Designing a minibinder against the Branchiostoma UPF0235 protein C15orf40-like

Target sequence: MPKKQSARGRGKAEKARATTEPVTQASPVTQGKDGSILVAIHAKPGAKANAITDVTAETVGVQIAAPPAEGEANAELCRYLAAVLEVKKSAVSLERGAKSREKSVRVDAPGTTVDVILQRIKAETS

Starting binder, 85 residues: SRYEDIYRRLRREGGFSDEEFIRLFNYYFKNGDLGYEPDWVEQMVRALGFSERQARLLREHFANNKKAAWYVWKIFEADRARRNQ

This is the structural model for those sequences.
Amino acid sequence: MPKKQSARGRGKAEKARATTEPVTQASPVTQGKDGSILVAIHAKPGAKANAITDVTAETVGVQIAAPPAEGEANAELCRYLAAVLEVKKSAVSLERGAKSREKSVRVDAPGTTVDVILQRIKAETS
Amino acid sequence: SRYEDIYRRLRREGGFSDEEFIRLFNYYFKNGDLGYEPDWVEQMVRALGFSERQARLLREHFANNKKAAWYVWKIFEADRARRNQ
Repeated sequence: MPKKQSARGRGKAEKARATTEPVTQASPVTQGKDGSILVAIHAKPGAKANAITDVTAETVGVQIAAPPAEGEANAELCRYLAAVLEVKKSAVSLERGAKSREKSVRVDAPGTTVDVILQRIKAETS
Repeated sequence: SRYEDIYRRLRREGGFSDEEFIRLFNYYFKNGDLGYEPDWVEQMVRALGFSERQARLLREHFANNKKAAWYVWKIFEADRARRNQ
């Protein structure tokens, strides 16, 4: 049997409700219960320049032009993402992962959707 | 500020040239991680061949403070940009 196979290992709990089930495969950008949007981040502080380095099903990789210190890197990450997403700085905050490379950033900006955010992130990817 | 004082000491006491700072910071960024590489300064000194005086100053100011290296880089870049106007 070929080792290649469809990446369809996630059908266990989501079947049968619709004739076409949405792929619940992960997006690093999701909508929370309160209508705000969450962006899963793999953070890389201590860089010369801000950049979005890659987008996977699990995370957005972001190199951060800030010293490798938790508070300073977190603040710069939020500032940078606000610029990329073209939203106010106050609309972007750290939801989870202040002391971790794996972070969740909250985006709470009127008129902003998951699709728009993902599109802008992908367009910024270097 | 404290980081400006470190930069001045590296210049004056360490005799670091612009080229030596550029080599130092290129190494730092090429090998920069969130890193708790405990011997990263020693790795850098071995790779770049700084004088013993230079190596001593780098150990003193950067070995346990990778944040200091990043800030000194910012100060160096600003100083160099000012001098090139």

The site centers on two target loops, Gly46 to Lys48 and Ala65 to Pro68, which offer exposed backbone and small nonpolar surfaces. Nearby are the target's Pro45 on a strand, Glu72 on a helix and Arg101 on another loop. All structures and binding effects here are computed rather than measured, so read them as predictions. Each design is made from, and compared with, the best so far, called the template.

1. Binder Leu34 in helix 3 rests against target Pro45 and Arg101, while binder Tyr71 in helix 6 meets target Pro67 and hydrogen-bonds to Glu72. What does L34M+Y71M do? The pair is predicted to be tolerated, without gain, so the template stays. Neither methionine holds a steady contact, but binder Trp70 now reaches target Pro68. Either the lost contacts matter little or the new one compensates.

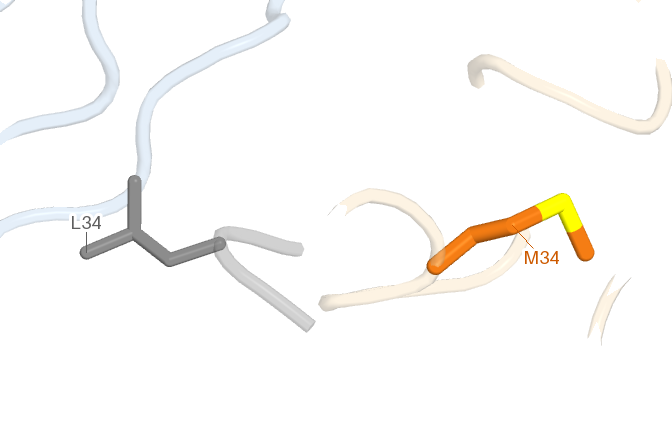
L34M, with the old binder overlaid on the new pose and no target residue near enough to draw; close-ups show old side chains in gray, new ones in orange and target residues in blue. Dashes in these pictures mark polar contacts in a single prediction; some don't hold up in repeat predictions, and the text doesn't count them.

2. Binder Asn26 in helix 2 grazes target Lys48. What follows from lengthening it with N26Q? Computed binding is essentially unchanged, and the mutation is not kept. Gln26 has no lasting contact, suggesting that the original touch contributes little.

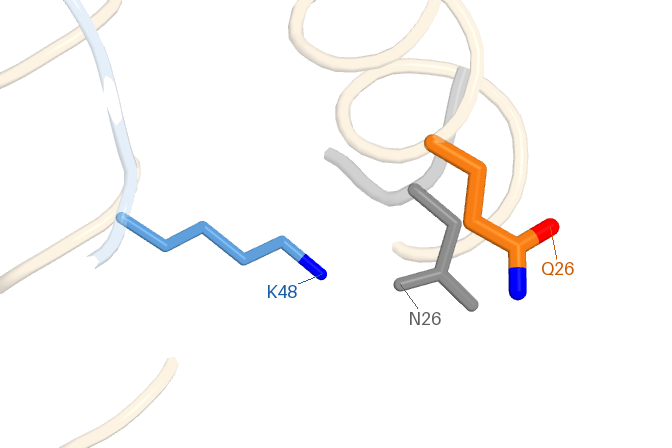
N26Q beside target Lys48.

3. Binder Trp73 in helix 6 lies against target Lys48. How does W73Q fare? It is predicted to be damaging. The complex cannot be modeled reliably, so new contacts are unknown. A broad aromatic ring probably covers the hydrocarbon stem of lysine better than a flexible amide can.

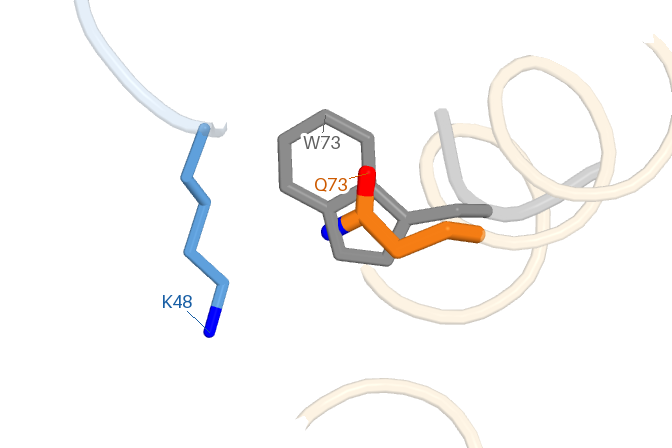
W73Q beside target Lys48.

4. Binder Phe29 in helix 2 covers target Ala47 and Lys48, and binder Leu34 meets target Pro45 and Arg101. What happens with F29V+L34A? Computed binding goes down, and the binder's placement becomes uncertain. Shrinking both side chains plausibly removes useful nonpolar surface, though their shares cannot be separated.

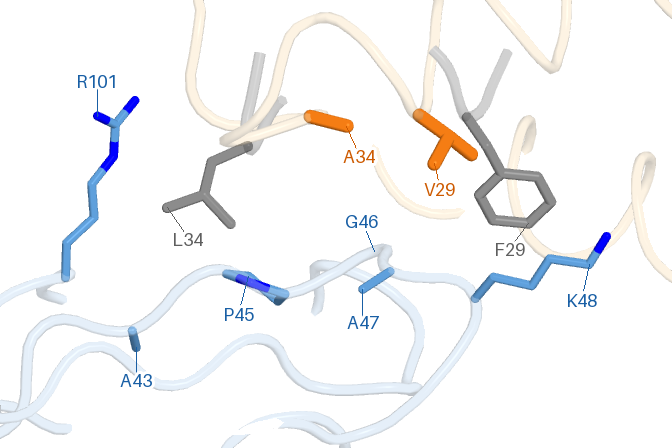
F29V+L34A with target Ala43, Pro45 to Lys48, and Arg101.

5. Binder Phe29 sits against target Ala47 and Lys48, and binder Tyr71 against target Pro67 and Glu72. What is the effect of F29L+Y71W? It is computed to be unfavorable, with no dependable binding geometry. Leucine lacks the flat face of phenylalanine, and tryptophan may be too bulky for the tyrosine's place. Either could be responsible.

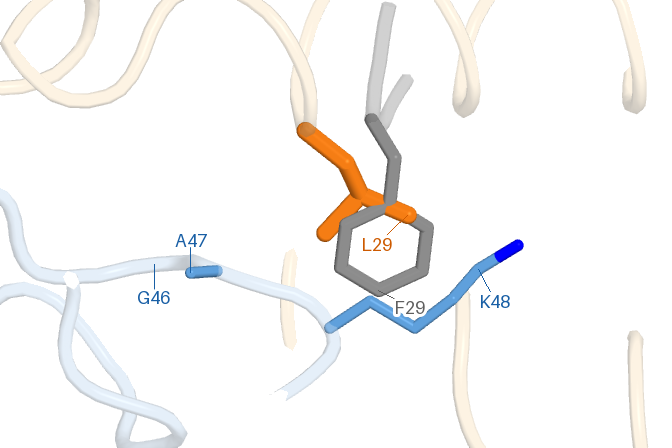
F29L with target Gly46, Ala47 and Lys48.

6. In binder helix 3, Gly32 has no steady target contact and Asp33 only brushes target Arg101. What comes of G32I+D33E? The pair is predicted to be advantageous and becomes the template. Ile32 lightly touches target Pro45, Gly46 and Pro68, Glu33 finds no steady partner, and binder Phe29 loses target Ala47. Isoleucine may begin to fill space between the loops, but such faint contacts hardly explain the gain, and neither mutation is tested alone.

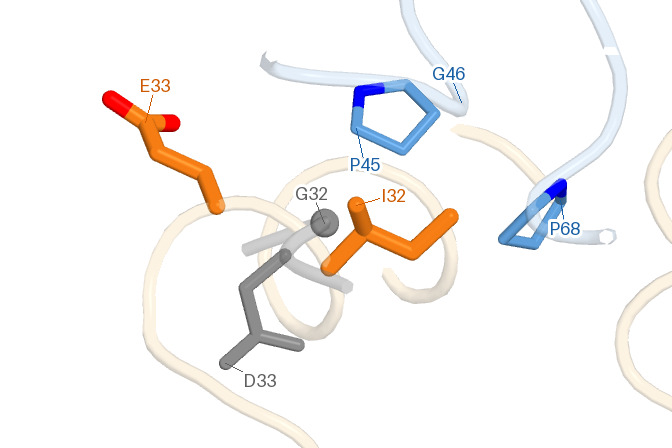
G32I+D33E with target Pro45, Gly46 and Pro68.

7. Binder Phe29 contacts target Lys48, while binder Trp70 in helix 6 spans target Gly46 and Ala65 to Pro68 and hydrogen-bonds to the Ala47 backbone. What does F29W+W70I do? Computed binding goes down sharply, leaving no trustworthy pose. Isoleucine offers neither the breadth nor the ring NH of tryptophan, a likely cause, although crowding at position 29 could contribute.

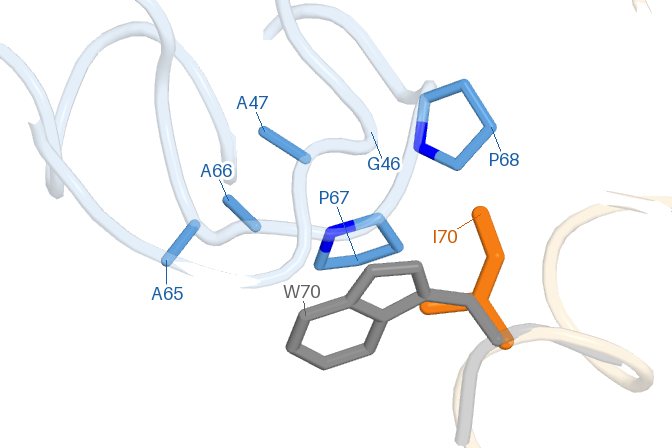
W70I, overlaid on the earlier design's pose, with target Gly46, Ala47 and Ala65 to Pro68.

8. Binder Ile32 skims target Pro45, Gly46 and Pro68, and Lys66, in a binder loop, grazes that same Pro68. How does I32N+K66Y compare? It is predicted to be harmful. Yet Asn32 lies against Gly46 and hydrogen-bonds to the backbone of Pro45 and Gly46, while Tyr66 settles against Pro68. Added contacts need not improve a design: these hydrogen bonds may fail to repay the cost of stripping water from an amide, or the tyrosine may be at fault.

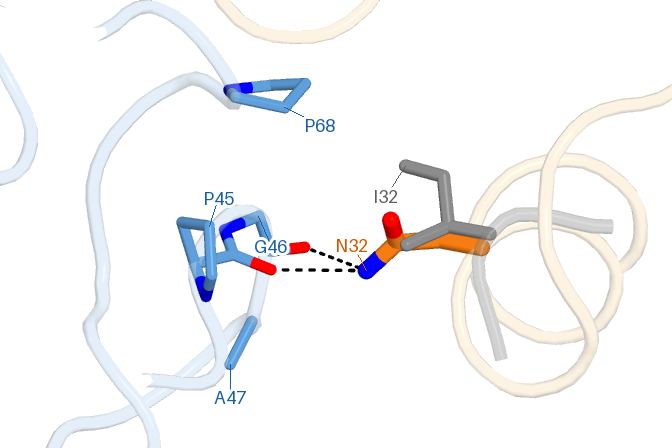
I32N with target Pro45, Gly46, Ala47 and Pro68.

9. With binder Phe29 against target Lys48 and binder Lys66 just reaching target Pro68, what results from F29V+K66F? The design is computed to be strongly unfavorable, and its pose is unresolved. Losing the Phe29 ring is a plausible cause, as in designs 4 and 5, but an aromatic residue at position 66 also accompanies the decline in design 8.

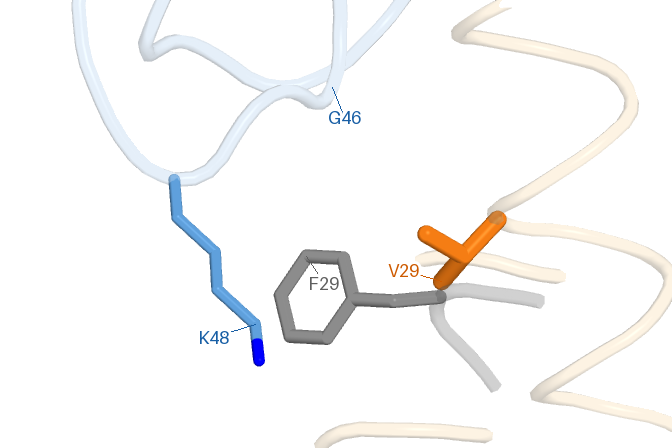
F29V with target Gly46 and Lys48.

10. Binder Gly35 in helix 3 makes no lasting contact with the target. What does G35V change? Computed binding goes up, and this design is the new template. Val35 nestles against target Pro68, and binder Glu33 gains a salt bridge to target Arg101. The small nonpolar side chain probably suits the proline ring and may also adjust how the helix sits.

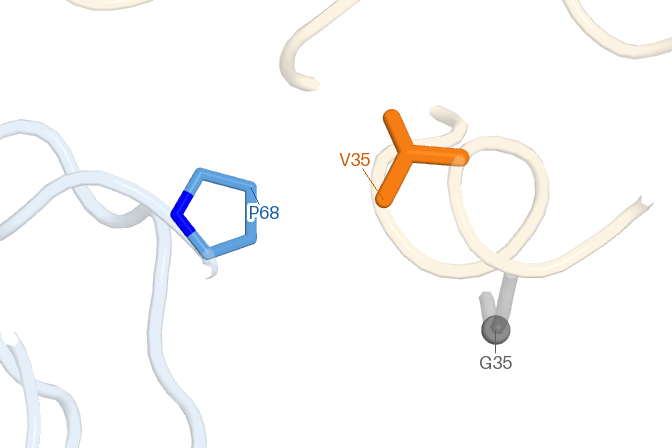
G35V beside target Pro68, with the old binder overlaid on the new pose.

11. Binder Glu33 pairs with target Arg101, and binder Trp70 bridges both central loops, bonding to the target's Ala47 backbone. What happens with E33Q+W70V? The pair is predicted to be severely damaging, and no reliable complex emerges. Glutamine lacks the charge, and valine the ring and its hydrogen bond. Together with design 7, this points toward a need for Trp70, although neither design isolates it.

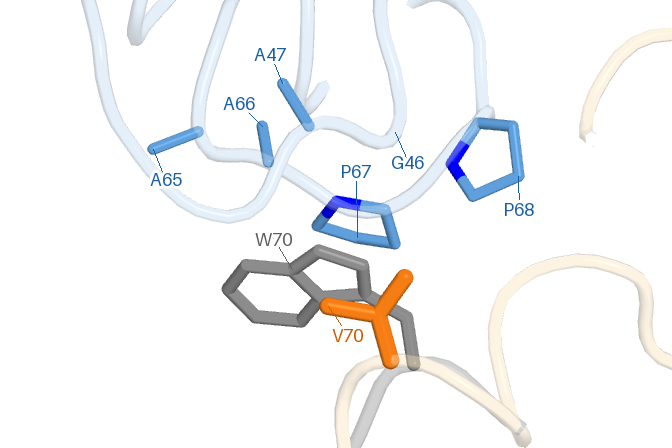
W70V, overlaid on the earlier design's pose, with target Gly46, Ala47 and Ala65 to Pro68.

12. Ser17, in a binder loop, has no steady target contact, while binder Lys67 in helix 6 lies along target Pro67 and Ala69 and forms a salt bridge with Glu72. How does S17T+K67A fare? It is predicted to be helpful, and both mutations enter the template. Thr17 stays off the interface, and Ala67 only brushes target Pro67 and Pro68. However, binder Ile32 gains contact with target Lys44 and Ala47, and binder Glu33 hydrogen-bonds to target His42. Trimming the lysine may let helix 3 seat more closely, though an effect of Thr17 cannot be excluded.

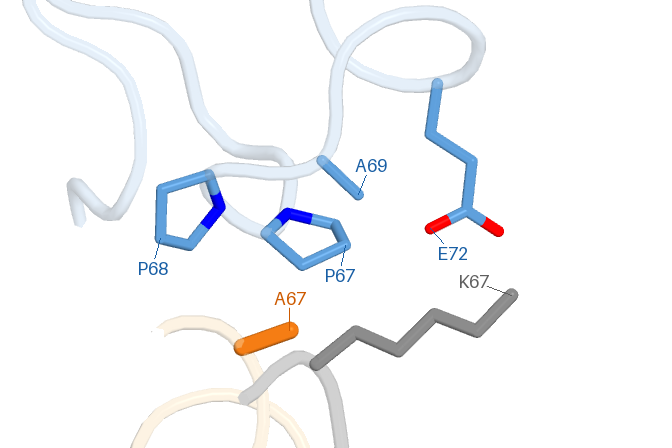
K67A with target Pro67, Pro68, Ala69 and Glu72.

13. Binder Gly14 in helix 1 has no regular partner on the target. What follows from G14A? The mutation is computed to be unfavorable. Ala14 has no partner either, but binder Ile32 loses target Lys44 and Ala47, while binder Lys66 gains target Pro68. Glycine may permit a backbone shape that positions the binding face from a distance.

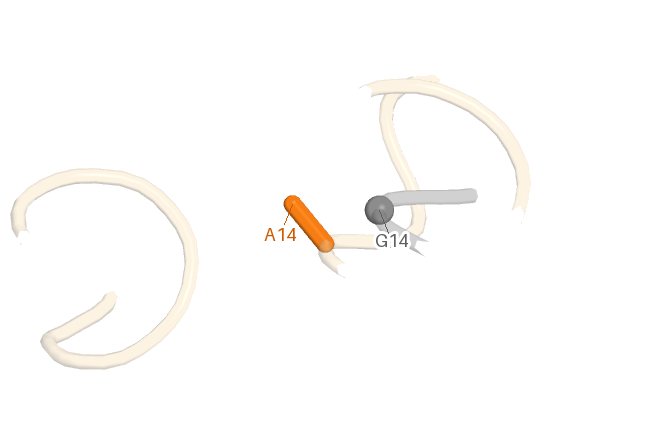
G14A, with no target residue near enough to draw.

14. Binder Phe76 in helix 6 makes no steady target contact. What is the effect of F76S? Computed binding goes down. Ser76 remains off the interface, and a new contact between binder Lys66 and target Pro68 does not explain the decline. The phenylalanine may support the binder's own fold.

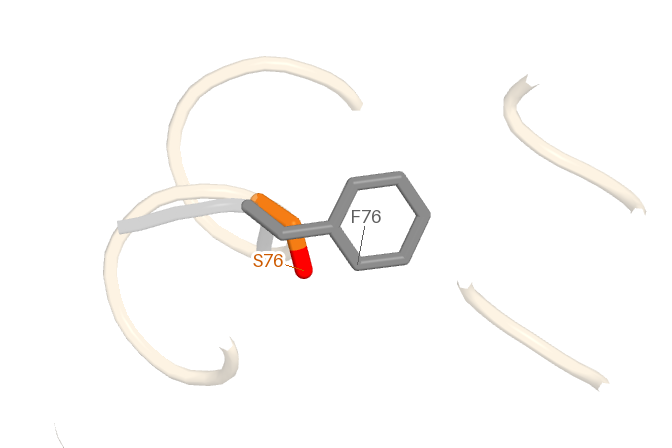
F76S, with no target residue within drawing range.

15. Binder Ile32 fits against target Lys44, Gly46 and Ala47, while binder Val35 now only grazes target Pro68. What does swapping them, I32V+V35I, do? The swap is predicted to be very harmful. Val32 retains only Gly46, although Ile35 and binder Trp70 both press against Pro68. Lost reach at position 32, extra bulk shifting the helix at position 35, or both could be responsible.

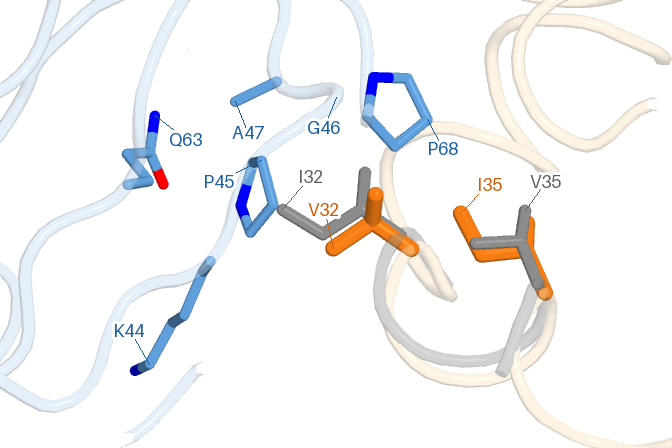
I32V+V35I with target Lys44 to Ala47, Gln63 and Pro68.

16. Binder Arg8 in helix 1 has no lasting target contact. What comes of reversing its charge with R8E? The mutation is predicted to be harmless but brings no gain, so the template stays. Glu8 also finds no target partner, suggesting that charge here matters little.

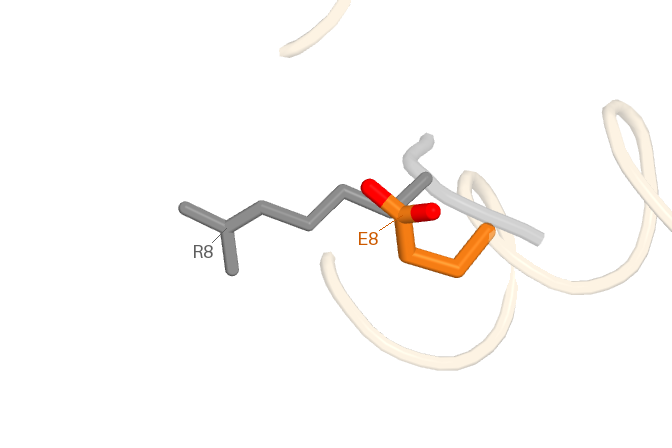
R8E, with no target residue close enough to show.

The best design is number 12, which carries S17T+G32I+D33E+G35V+K67A. It has a confidently modeled interface and is predicted to bind far better than the starting binder.

Final sequence: SRYEDIYRRLRREGGFTDEEFIRLFNYYFKNIELVYEPDWVEQMVRALGFSERQARLLREHFANNKAAAWYVWKIFEADRARRNQ

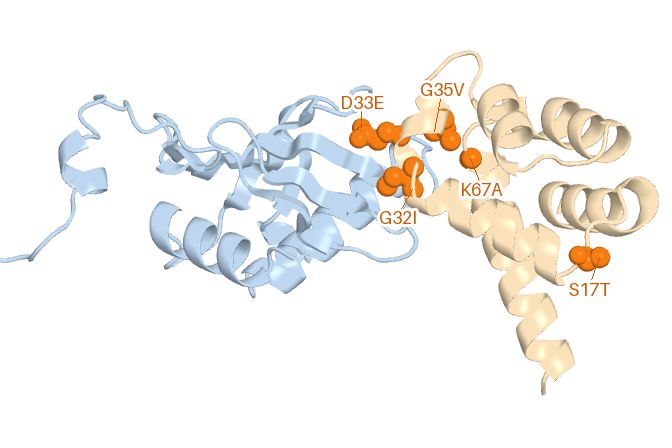
The final complex, with the target in pale blue, the binder in pale orange and side chains that differ from the start as orange spheres.

The predictions favor a binder that covers the target's loops with aromatic side chains. Binder Trp70 spans target Gly46, Ala66 and Pro67 and bonds to the Ala47 backbone, while binder Phe29 and Trp73 both lie against target Lys48. Binder Tyr71 meets target Pro67 and Glu72 but appears more replaceable.

In binder helix 3, the favored combination is nonpolar Ile32 against target Lys44, Gly46 and Ala47, acidic Glu33 toward target His42 and Arg101, and compact Val35 near target Pro68. Binder Tyr36 also rests against Arg101. Alanine at binder position 67, tested alongside Thr17, is favored despite the loss of a salt bridge.

The predictions argue against replacing binder Trp73 and, on the evidence of paired mutations, against replacing Trp70 or Phe29, making position 32 polar, swapping residues 32 and 35, or placing an aromatic ring at position 66. They also favor keeping binder Gly14 and Phe76, even though neither holds a steady contact with the target.